Researcher: What surface does this antibody Fv cover on its target, the P/Homo B domain of the transglutaminase-activating metalloprotease from Streptomyces mobaraensis?

The target is: TVNTTGGGSVFENTTQVAIPDAGAAVTSPIVVTRSGNGPSALKVDVNITHTYRGDLTIDLVAPNGKTWRLKNSDAWDSAADVSETYTVDASSVSANGTWKLKVQDVYSGDSGTIDKWRLTF

The starting design is: VH: EVQLVQSGAEVKKPGSSVKVSCKASGGSFGKYVISWVRQAPGQGLEWMGGIENTFGITNYAQKFQGRVTITADESTSTAYMELSSLRSEDTAVYYCARNSRIRGLPGKIDISWGQGTLVTVSS VL: NFMLTQPHSVSESPGKTVTISCTRSSGSIRSDDVYWYQQRPGSAPTTVIYRNTNRASGVPDRFSGSIDSSSNSASLTISGLKTEDEADYYCQSYDRSVREVVFGGGTKLTVL

Folding the sequences together gives this model.
Amino acid sequence: TVNTTGGGSVFENTTQVAIPDAGAAVTSPIVVTRSGNGPSALKVDVNITHTYRGDLTIDLVAPNGKTWRLKNSDAWDSAADVSETYTVDASSVSANGTWKLKVQDVYSGDSGTIDKWRLTF
Amino acid sequence: EVQLVQSGAEVKKPGSSVKVSCKASGGSFGKYVISWVRQAPGQGLEWMGGIENTFGITNYAQKFQGRVTITADESTSTAYMELSSLRSEDTAVYYCARNSRIRGLPGKIDISWGQGTLVTVSS
Amino acid sequence: NFMLTQPHSVSESPGKTVTISCTRSSGSIRSDDVYWYQQRPGSAPTTVIYRNTNRASGVPDRFSGSIDSSSNSASLTISGLKTEDEADYYCQSYDRSVREVVFGGGTKLTVL
Repeated sequence: TVNTTGGGSVFENTTQVAIPDAGAAVTSPIVVTRSGNGPSALKVDVNITHTYRGDLTIDLVAPNGKTWRLKNSDAWDSAADVSETYTVDASSVSANGTWKLKVQDVYSGDSGTIDKWRLTF
Repeated sequence: EVQLVQSGAEVKKPGSSVKVSCKASGGSFGKYVISWVRQAPGQGLEWMGGIENTFGITNYAQKFQGRVTITADESTSTAYMELSSLRSEDTAVYYCARNSRIRGLPGKIDISWGQGTLVTVSS
Repeated sequence: NFMLTQPHSVSESPGKTVTISCTRSSGSIRSDDVYWYQQRPGSAPTTVIYRNTNRASGVPDRFSGSIDSSSNSASLTISGLKTEDEADYYCQSYDRSVREVVFGGGTKLTVL
């Protein structure tokens, strides 16, 4: 986890988190120190290793609990891994606090890891 | 090994509907998707749509949106495709295909095709 | 929305090697998995390759699939051609943006 004092714009977590095969959702936190609300175009970079990426749902959870669905599951999408940039409108929430990437494998048969993810304010 | 058996050939008049069935038997069933693919005489394969077995979510090709309905009955292991407002250009062999994930073997997919159902649309 | 383009026909002699291409019109060929199907005259398709490079059960190892990012294409390669390989071959991928399965136009393989 990287924090920057004085309103830095890039925060990331590179600690791997296992995603259980069809288990409960897992989370990876990023602690953000930044005054004011988030931007209207908050960038979220996500890297996940997984044998069947369509099994995954991915949410971003703000410090106040507001949740954005970044990726729905898609049973037709057999490709491996997620390497994506998502954009959300975070202008209604305070930036300061713990943000979470929440990932769930909603189908059986495949597994993976959250490798890293990044918020860019 | 999953086997897919489709209903028999049909002759239909323009403006009517057809409903084709696709019954699965054998093999060990896990998570799967079923697609409906048609092939007009002398032509290539054309995806129409499909359904997945966990949540019942359907996807339809834009060309067929509004005319095709795909359903499944898990109790009988049977999927159905209904195509309405038939025209002569809907004459084709209609196939079901099933992609099944294999428990305990990440990355492995068993893909089975039905024998095909000829639908002839003529006045 | 992307298309997959295949040559209409290819031919080669028994014992030789043939490659059938499948070129994606927009977006990267690596973005979504490619599948290959064989269809002999009068028969339903059968699966040859799934998920870019994996042979389906019972498919001989002289069939192989590959992906080439520089040409934005997938290829099915058949070595040691046999007369029984004479068939139509289709590639297939998935367009996540519209949630539609996409087939190539098909390639007729003739084995002299």

Modeller: It covers a patch made mostly of loops, with the target's aromatic Tyr52, Trp76 and Tyr107 among charged residues such as Arg53, Asp55 and Asp110. Every structure and outcome here comes from prediction, not from measurement. Numbering is sequential along each chain and follows no antibody scheme.

Researcher: The first round is heavy V33L, in CDR-H1, where valine rests against target Ala75 and Trp76. What happens?

Modeller: Computed binding goes up, and this becomes the running best. Leucine touches the same residues, and its extra carbon probably fills the space beside them better. Elsewhere, light Arg96 loses a salt bridge to target Glu84.

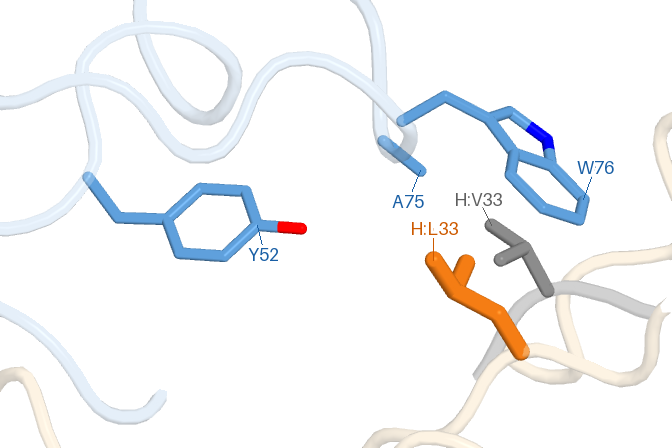
Heavy V33L, with the old side chain gray, the new one orange, and target Tyr52, Ala75 and Trp76 blue. Throughout, dashed lines are the polar contacts of just the one model drawn; the text goes by what most predictions agree on, which may be fewer bonds.

Researcher: In CDR-L1, light Asp32 forms a salt bridge with target Arg53 but lies near the like charge of target Asp77. What does D32W do?

Modeller: It ranks about the same and is not kept. Tryptophan only grazes those residues, so losing an attraction and a repulsion together may cancel out.

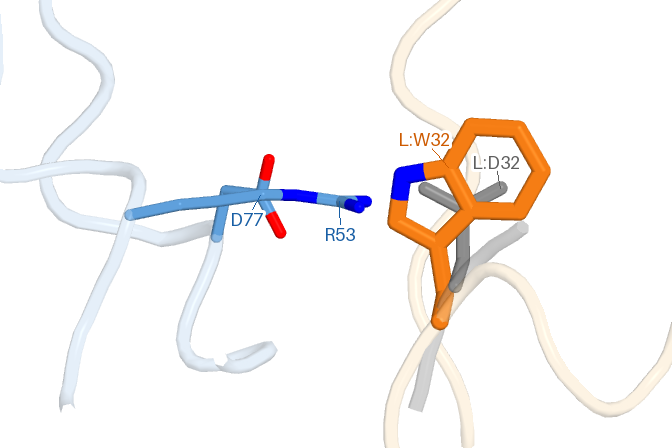
Light D32W beside target Arg53 and Asp77.

Researcher: Heavy Arg101, in CDR-H3, lies against target Tyr52 and pairs with target Asp55 and Asp110. How does R101L fare?

Modeller: The predicted effect is negative, so arginine stays. Leucine still meets Tyr52 but cannot form salt bridges, which likely leaves the target's aspartates without a compensating charge.

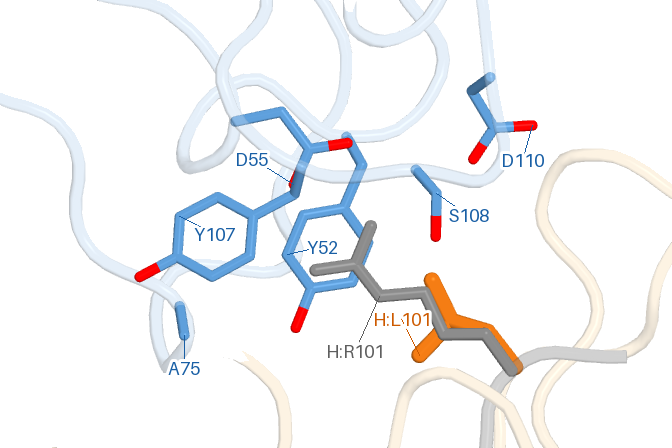
Heavy R101L among target residues including Tyr52, Asp55 and Asp110.

Researcher: And light R96Q? That CDR-L3 arginine contacts target Asp77 and the similarly charged target Arg53.

Modeller: Computed binding is essentially unchanged, and the running best stands. Glutamine merely brushes target Arg53, Asp74 and Asp77. Relief from repulsion may offset the lost packing.

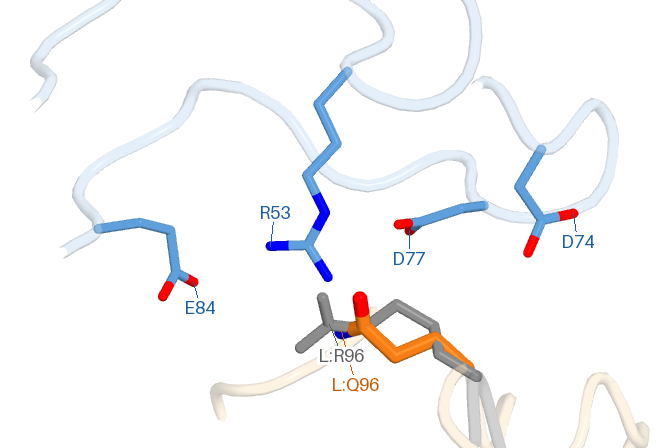
Light R96Q with target Arg53, Asp74, Asp77 and Glu84.

Researcher: Heavy E52D shortens a CDR-H2 glutamate that touches target Ala75. Does that matter?

Modeller: The design ranks about level, so glutamate remains. Aspartate keeps that contact and adds a hydrogen bond to target Tyr107. Losses elsewhere, including light Arg99's bond to the target Ser73 backbone, may balance the gain.

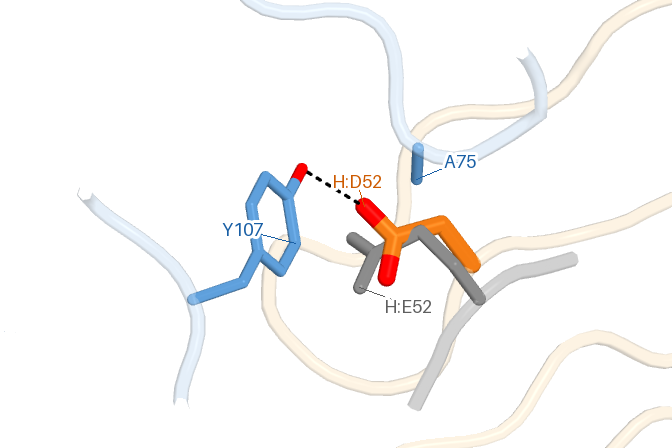
Heavy E52D near target Ala75 and Tyr107.

Researcher: What about heavy R101K, again replacing the arginine that meets target Tyr52, Asp55 and Asp110?

Modeller: It ranks slightly better and joins V33L in the running best. Lysine preserves the salt bridges and the Tyr52 contact, fits against target Gly109 and Asp110, and hydrogen-bonds to the target Ser108 backbone. Taken with leucine's result, this suggests that the site needs a positive charge and accommodates lysine's smaller tip a little better.

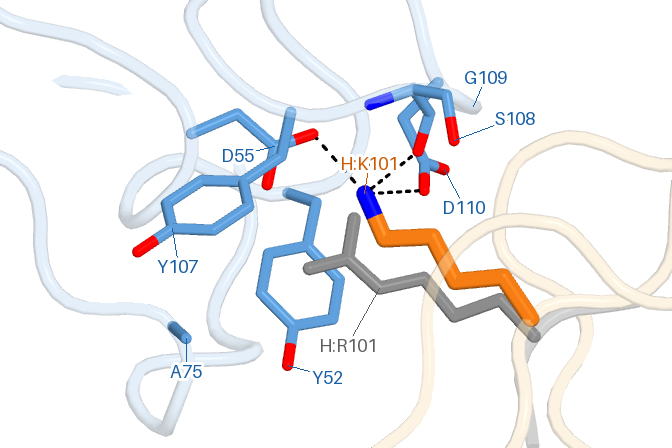
Heavy R101K with target Tyr52, Asp55, Ser108, Gly109 and Asp110.

Researcher: Light R99K makes the same swap in CDR-L3, where arginine bonds to the target Ser73 backbone and leans on target Asp74. What follows?

Modeller: The predicted effect is neutral, and the mutation is dropped. Lysine loses the hydrogen bond and scarcely reaches Asp74. Those contacts may contribute little, or new ones from CDR-H1 may compensate.

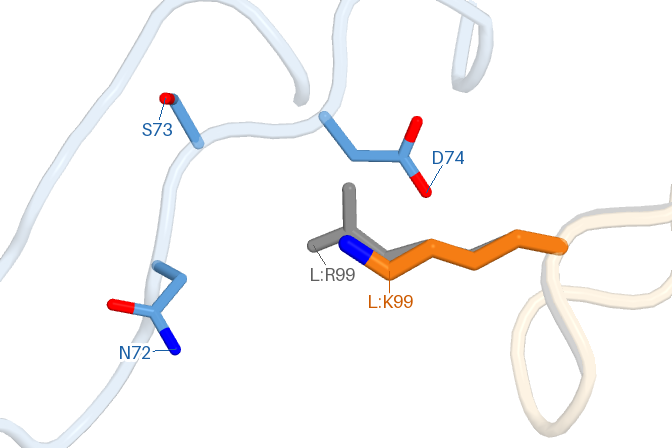
Light R99K alongside target Asn72, Ser73 and Asp74.

Researcher: Light Arg51, in CDR-L2, hydrogen-bonds to the backbones of target Thr51 and Ser78 and also rests on Ser78. How does R51Y compare?

Modeller: It ranks about the same, so arginine is retained. Tyrosine keeps only the packing against Ser78. The hydrogen bonds seem dispensable, though simultaneous shifts in heavy-chain contacts blur that reading.

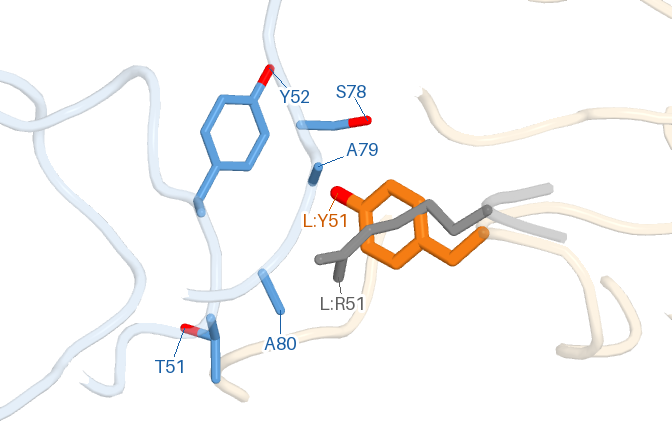
Light R51Y with target Thr51, Tyr52, Ser78, Ala79 and Ala80.

Researcher: Light Asp33, in CDR-L1, hydrogen-bonds to target Ser78 and to the backbone of target Ala79, which it also lies against. What comes of D33N?

Modeller: Computed binding goes down, and aspartate stays. Asparagine bonds to Ser78, including its backbone, but lets go of Ala79. The side chains are similar in size, so this loop probably prefers the carboxylate, with its charge and stronger acceptance of hydrogen bonds.

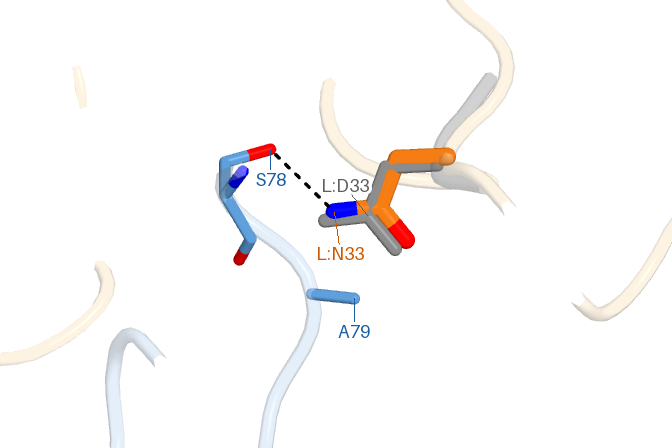
Light D33N next to target Ser78 and Ala79.

Researcher: Heavy E52D returns, now with heavy Lys101 present and the glutamate touching target Ala75 and Tyr107. What is the result?

Modeller: This time it ranks worse and is discarded. Aspartate keeps those contacts and again bonds to Tyr107, but heavy Lys31 loses target Ala75 and heavy Lys101 loses target Gly109. Those interactions arrive with R101K, so disturbing them may explain why a previously neutral mutation now has a cost.

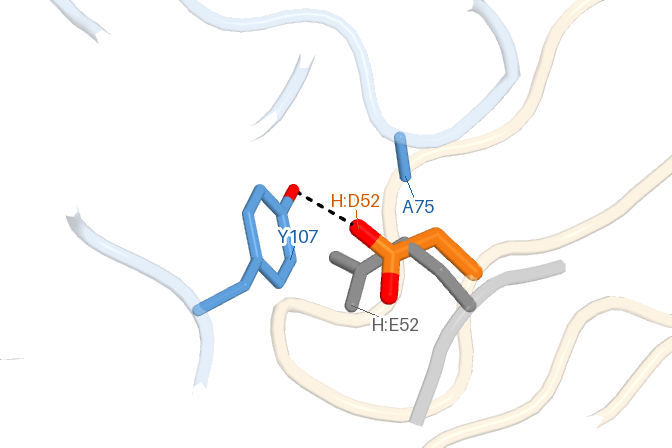
Heavy E52D shown with target Ala75 and Tyr107.

Researcher: Heavy Ile34, in CDR-H1, makes only glancing contact with target Trp76. What does I34T do?

Modeller: It ranks far worse and is not kept. Threonine has no stable contact with the target, and the antibody sits in a different pose. Isoleucine may support the loop from within the heavy domain, a job that a smaller, polar residue would do poorly.

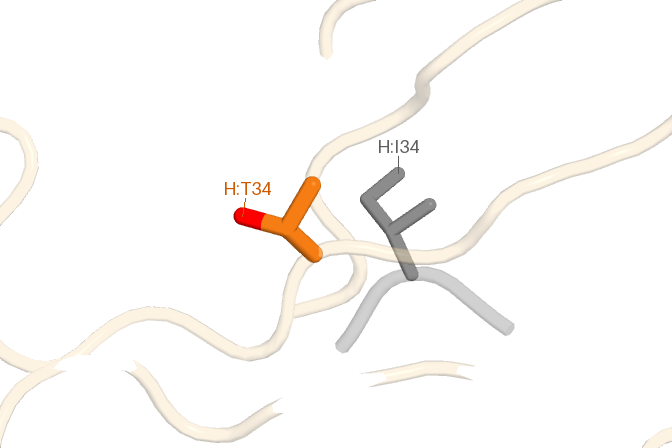
Heavy I34T, with no target residue near enough to draw.

Researcher: Light Y35A removes a CDR-L1 tyrosine that hydrogen-bonds to target Ser78. How does it rank?

Modeller: About level, leaving the running best as it is. Alanine makes no lasting target contact. The bond may be redundant, since light Asp33 and Arg51 also engage Ser78.

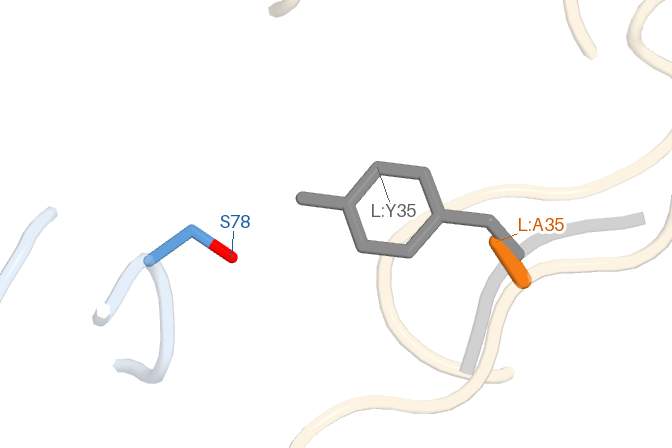
Light Y35A and target Ser78.

Researcher: Heavy Gly107, in CDR-H3, bonds through its backbone to target Asp110. What happens with G107T?

Modeller: The predicted effect is negative, so glycine remains. The backbone bond disappears, and threonine finds no steady partner on the target. Its side chain branches close to the backbone and may disfavor the loop shape that makes this bond.

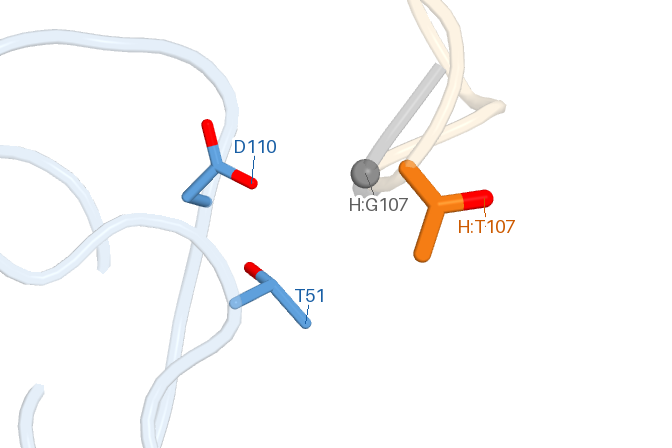
Heavy G107T near target Thr51 and Asp110.

Researcher: Light Y35S puts a shorter hydroxyl-bearing residue in place of the tyrosine bonded to target Ser78. Any difference?

Modeller: Computed binding hardly moves, and tyrosine stays. Like alanine, serine makes no consistent target contact, supporting the inference that this bond adds little.

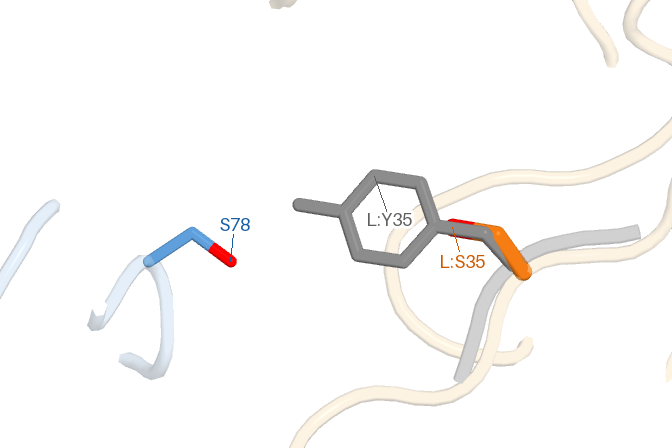
Light Y35S and target Ser78.

Researcher: What about heavy G107Y, replacing the glycine whose backbone bonds to target Asp110?

Modeller: The predicted effect is neutral, and it is not carried forward. Tyrosine preserves the backbone bond and adds contact with target Thr51. Size alone therefore seems not to explain threonine's result; keeping the backbone geometry fits both variants better.

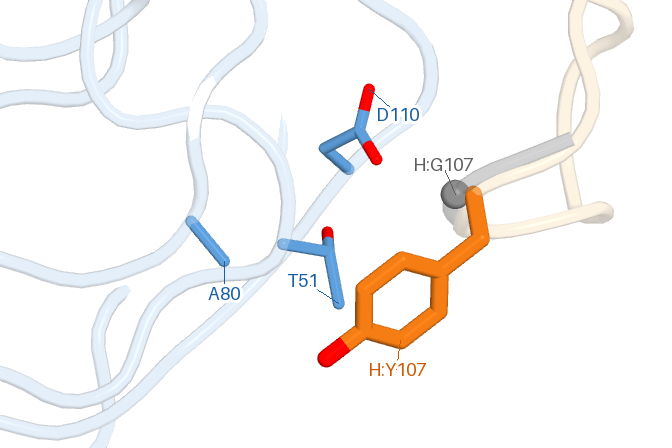
Heavy G107Y with target Thr51, Ala80 and Asp110.

Researcher: Light Ser31, in CDR-L1, uses its backbone to hydrogen-bond to target Arg53. How does S31R fare?

Modeller: It ranks much the same, so serine is retained. Arginine makes the same backbone bond, which presumably depends little on the side chain.

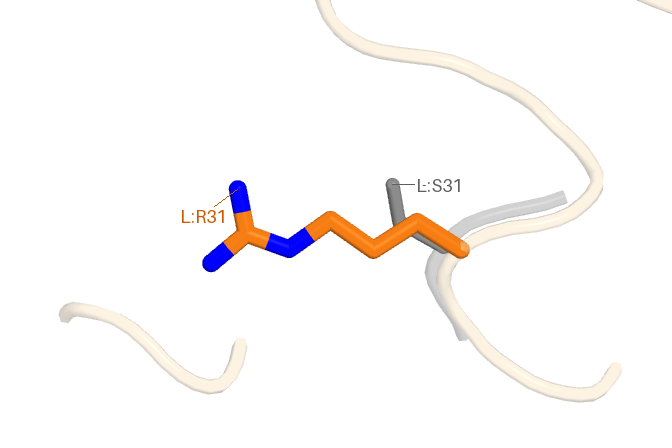
Light S31R, with no target residue close enough to show.

Researcher: Heavy I51W enlarges a CDR-H2 residue that just skims target Trp76. What is the effect?

Modeller: Computed binding holds steady, and the running best stands. Tryptophan also only skims Trp76, so the added bulk apparently does not reach into the interface.

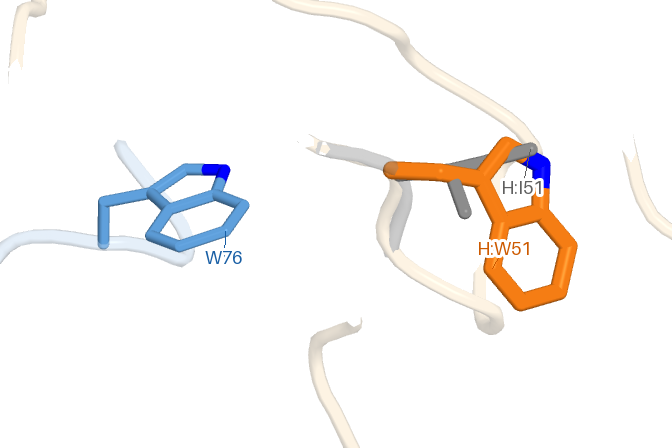
Heavy I51W near target Trp76.

Researcher: Heavy Lys31, in CDR-H1, hydrogen-bonds to target Tyr52 and the Ala75 backbone, and lies along target Ala75 and Tyr107. What does K31F do?

Modeller: Computed binding goes up slightly, making this the running best. Phenylalanine gives up those bonds and nestles against target Tyr52, Ala75 and Tyr107, while its backbone bonds to target Ser108. Heavy Lys101 also gains a bond to the target Gly109 backbone. A ring probably suits these tyrosines better than a flexible, charged chain.

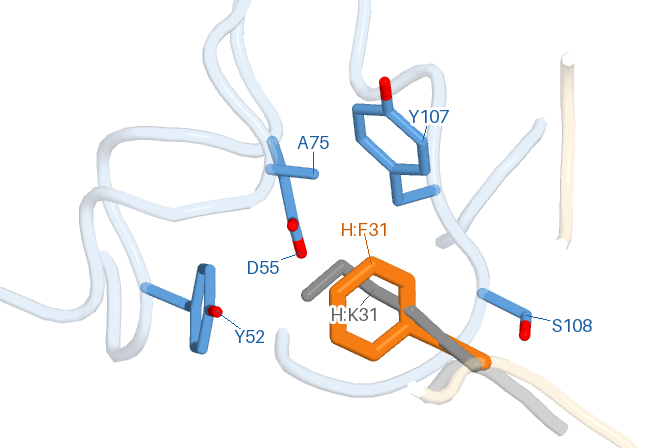
Heavy K31F among target Tyr52, Asp55, Ala75, Tyr107 and Ser108.

Researcher: Which design is best overall?

Modeller: The one carrying heavy K31F/V33L/R101K, with the light chain unchanged. It ranks far better than the start, and its interface is predicted with confidence.

Its sequence is: VH: EVQLVQSGAEVKKPGSSVKVSCKASGGSFGFYLISWVRQAPGQGLEWMGGIENTFGITNYAQKFQGRVTITADESTSTAYMELSSLRSEDTAVYYCARNSKIRGLPGKIDISWGQGTLVTVSS VL: NFMLTQPHSVSESPGKTVTISCTRSSGSIRSDDVYWYQQRPGSAPTTVIYRNTNRASGVPDRFSGSIDSSSNSASLTISGLKTEDEADYYCQSYDRSVREVVFGGGTKLTVL

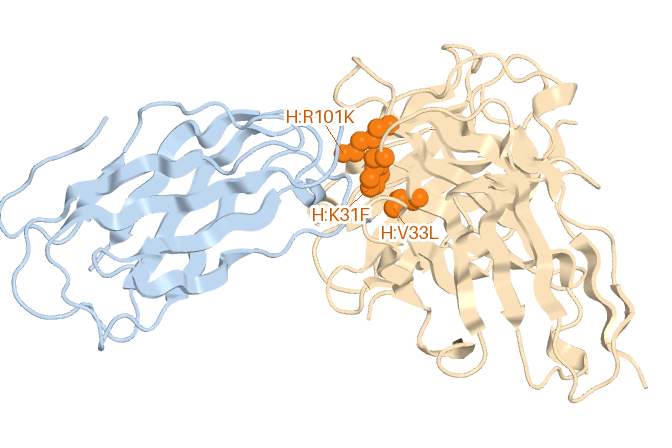
The whole final complex, with the target pale blue, the binder pale orange, and the side chains that differ from the start as orange spheres.

Researcher: What does this target want from a binder?

Modeller: The predictions favor a positive charge at heavy 101, with lysine slightly ahead of arginine, to meet target Asp55 and Asp110. They favor nonpolar packing nearby: leucine at heavy 33 against target Ala75 and Trp76, and, by a small margin, phenylalanine at heavy 31 against target Tyr52 and Tyr107. They also prefer aspartate at light 33 for target Ser78 and Ala79, and a residue at heavy 107 whose backbone can still reach target Asp110.

They disfavor removing the charge at heavy 101 or light 33, placing threonine at heavy 107, and shortening heavy Glu52 once Lys101 is present. Threonine at heavy 34 is especially costly, although the isoleucine there hardly meets the target. The single mutations tried at light 31, 32, 35, 51, 96 and 99 and at heavy 51 leave computed binding about the same, so those positions appear to offer the most freedom.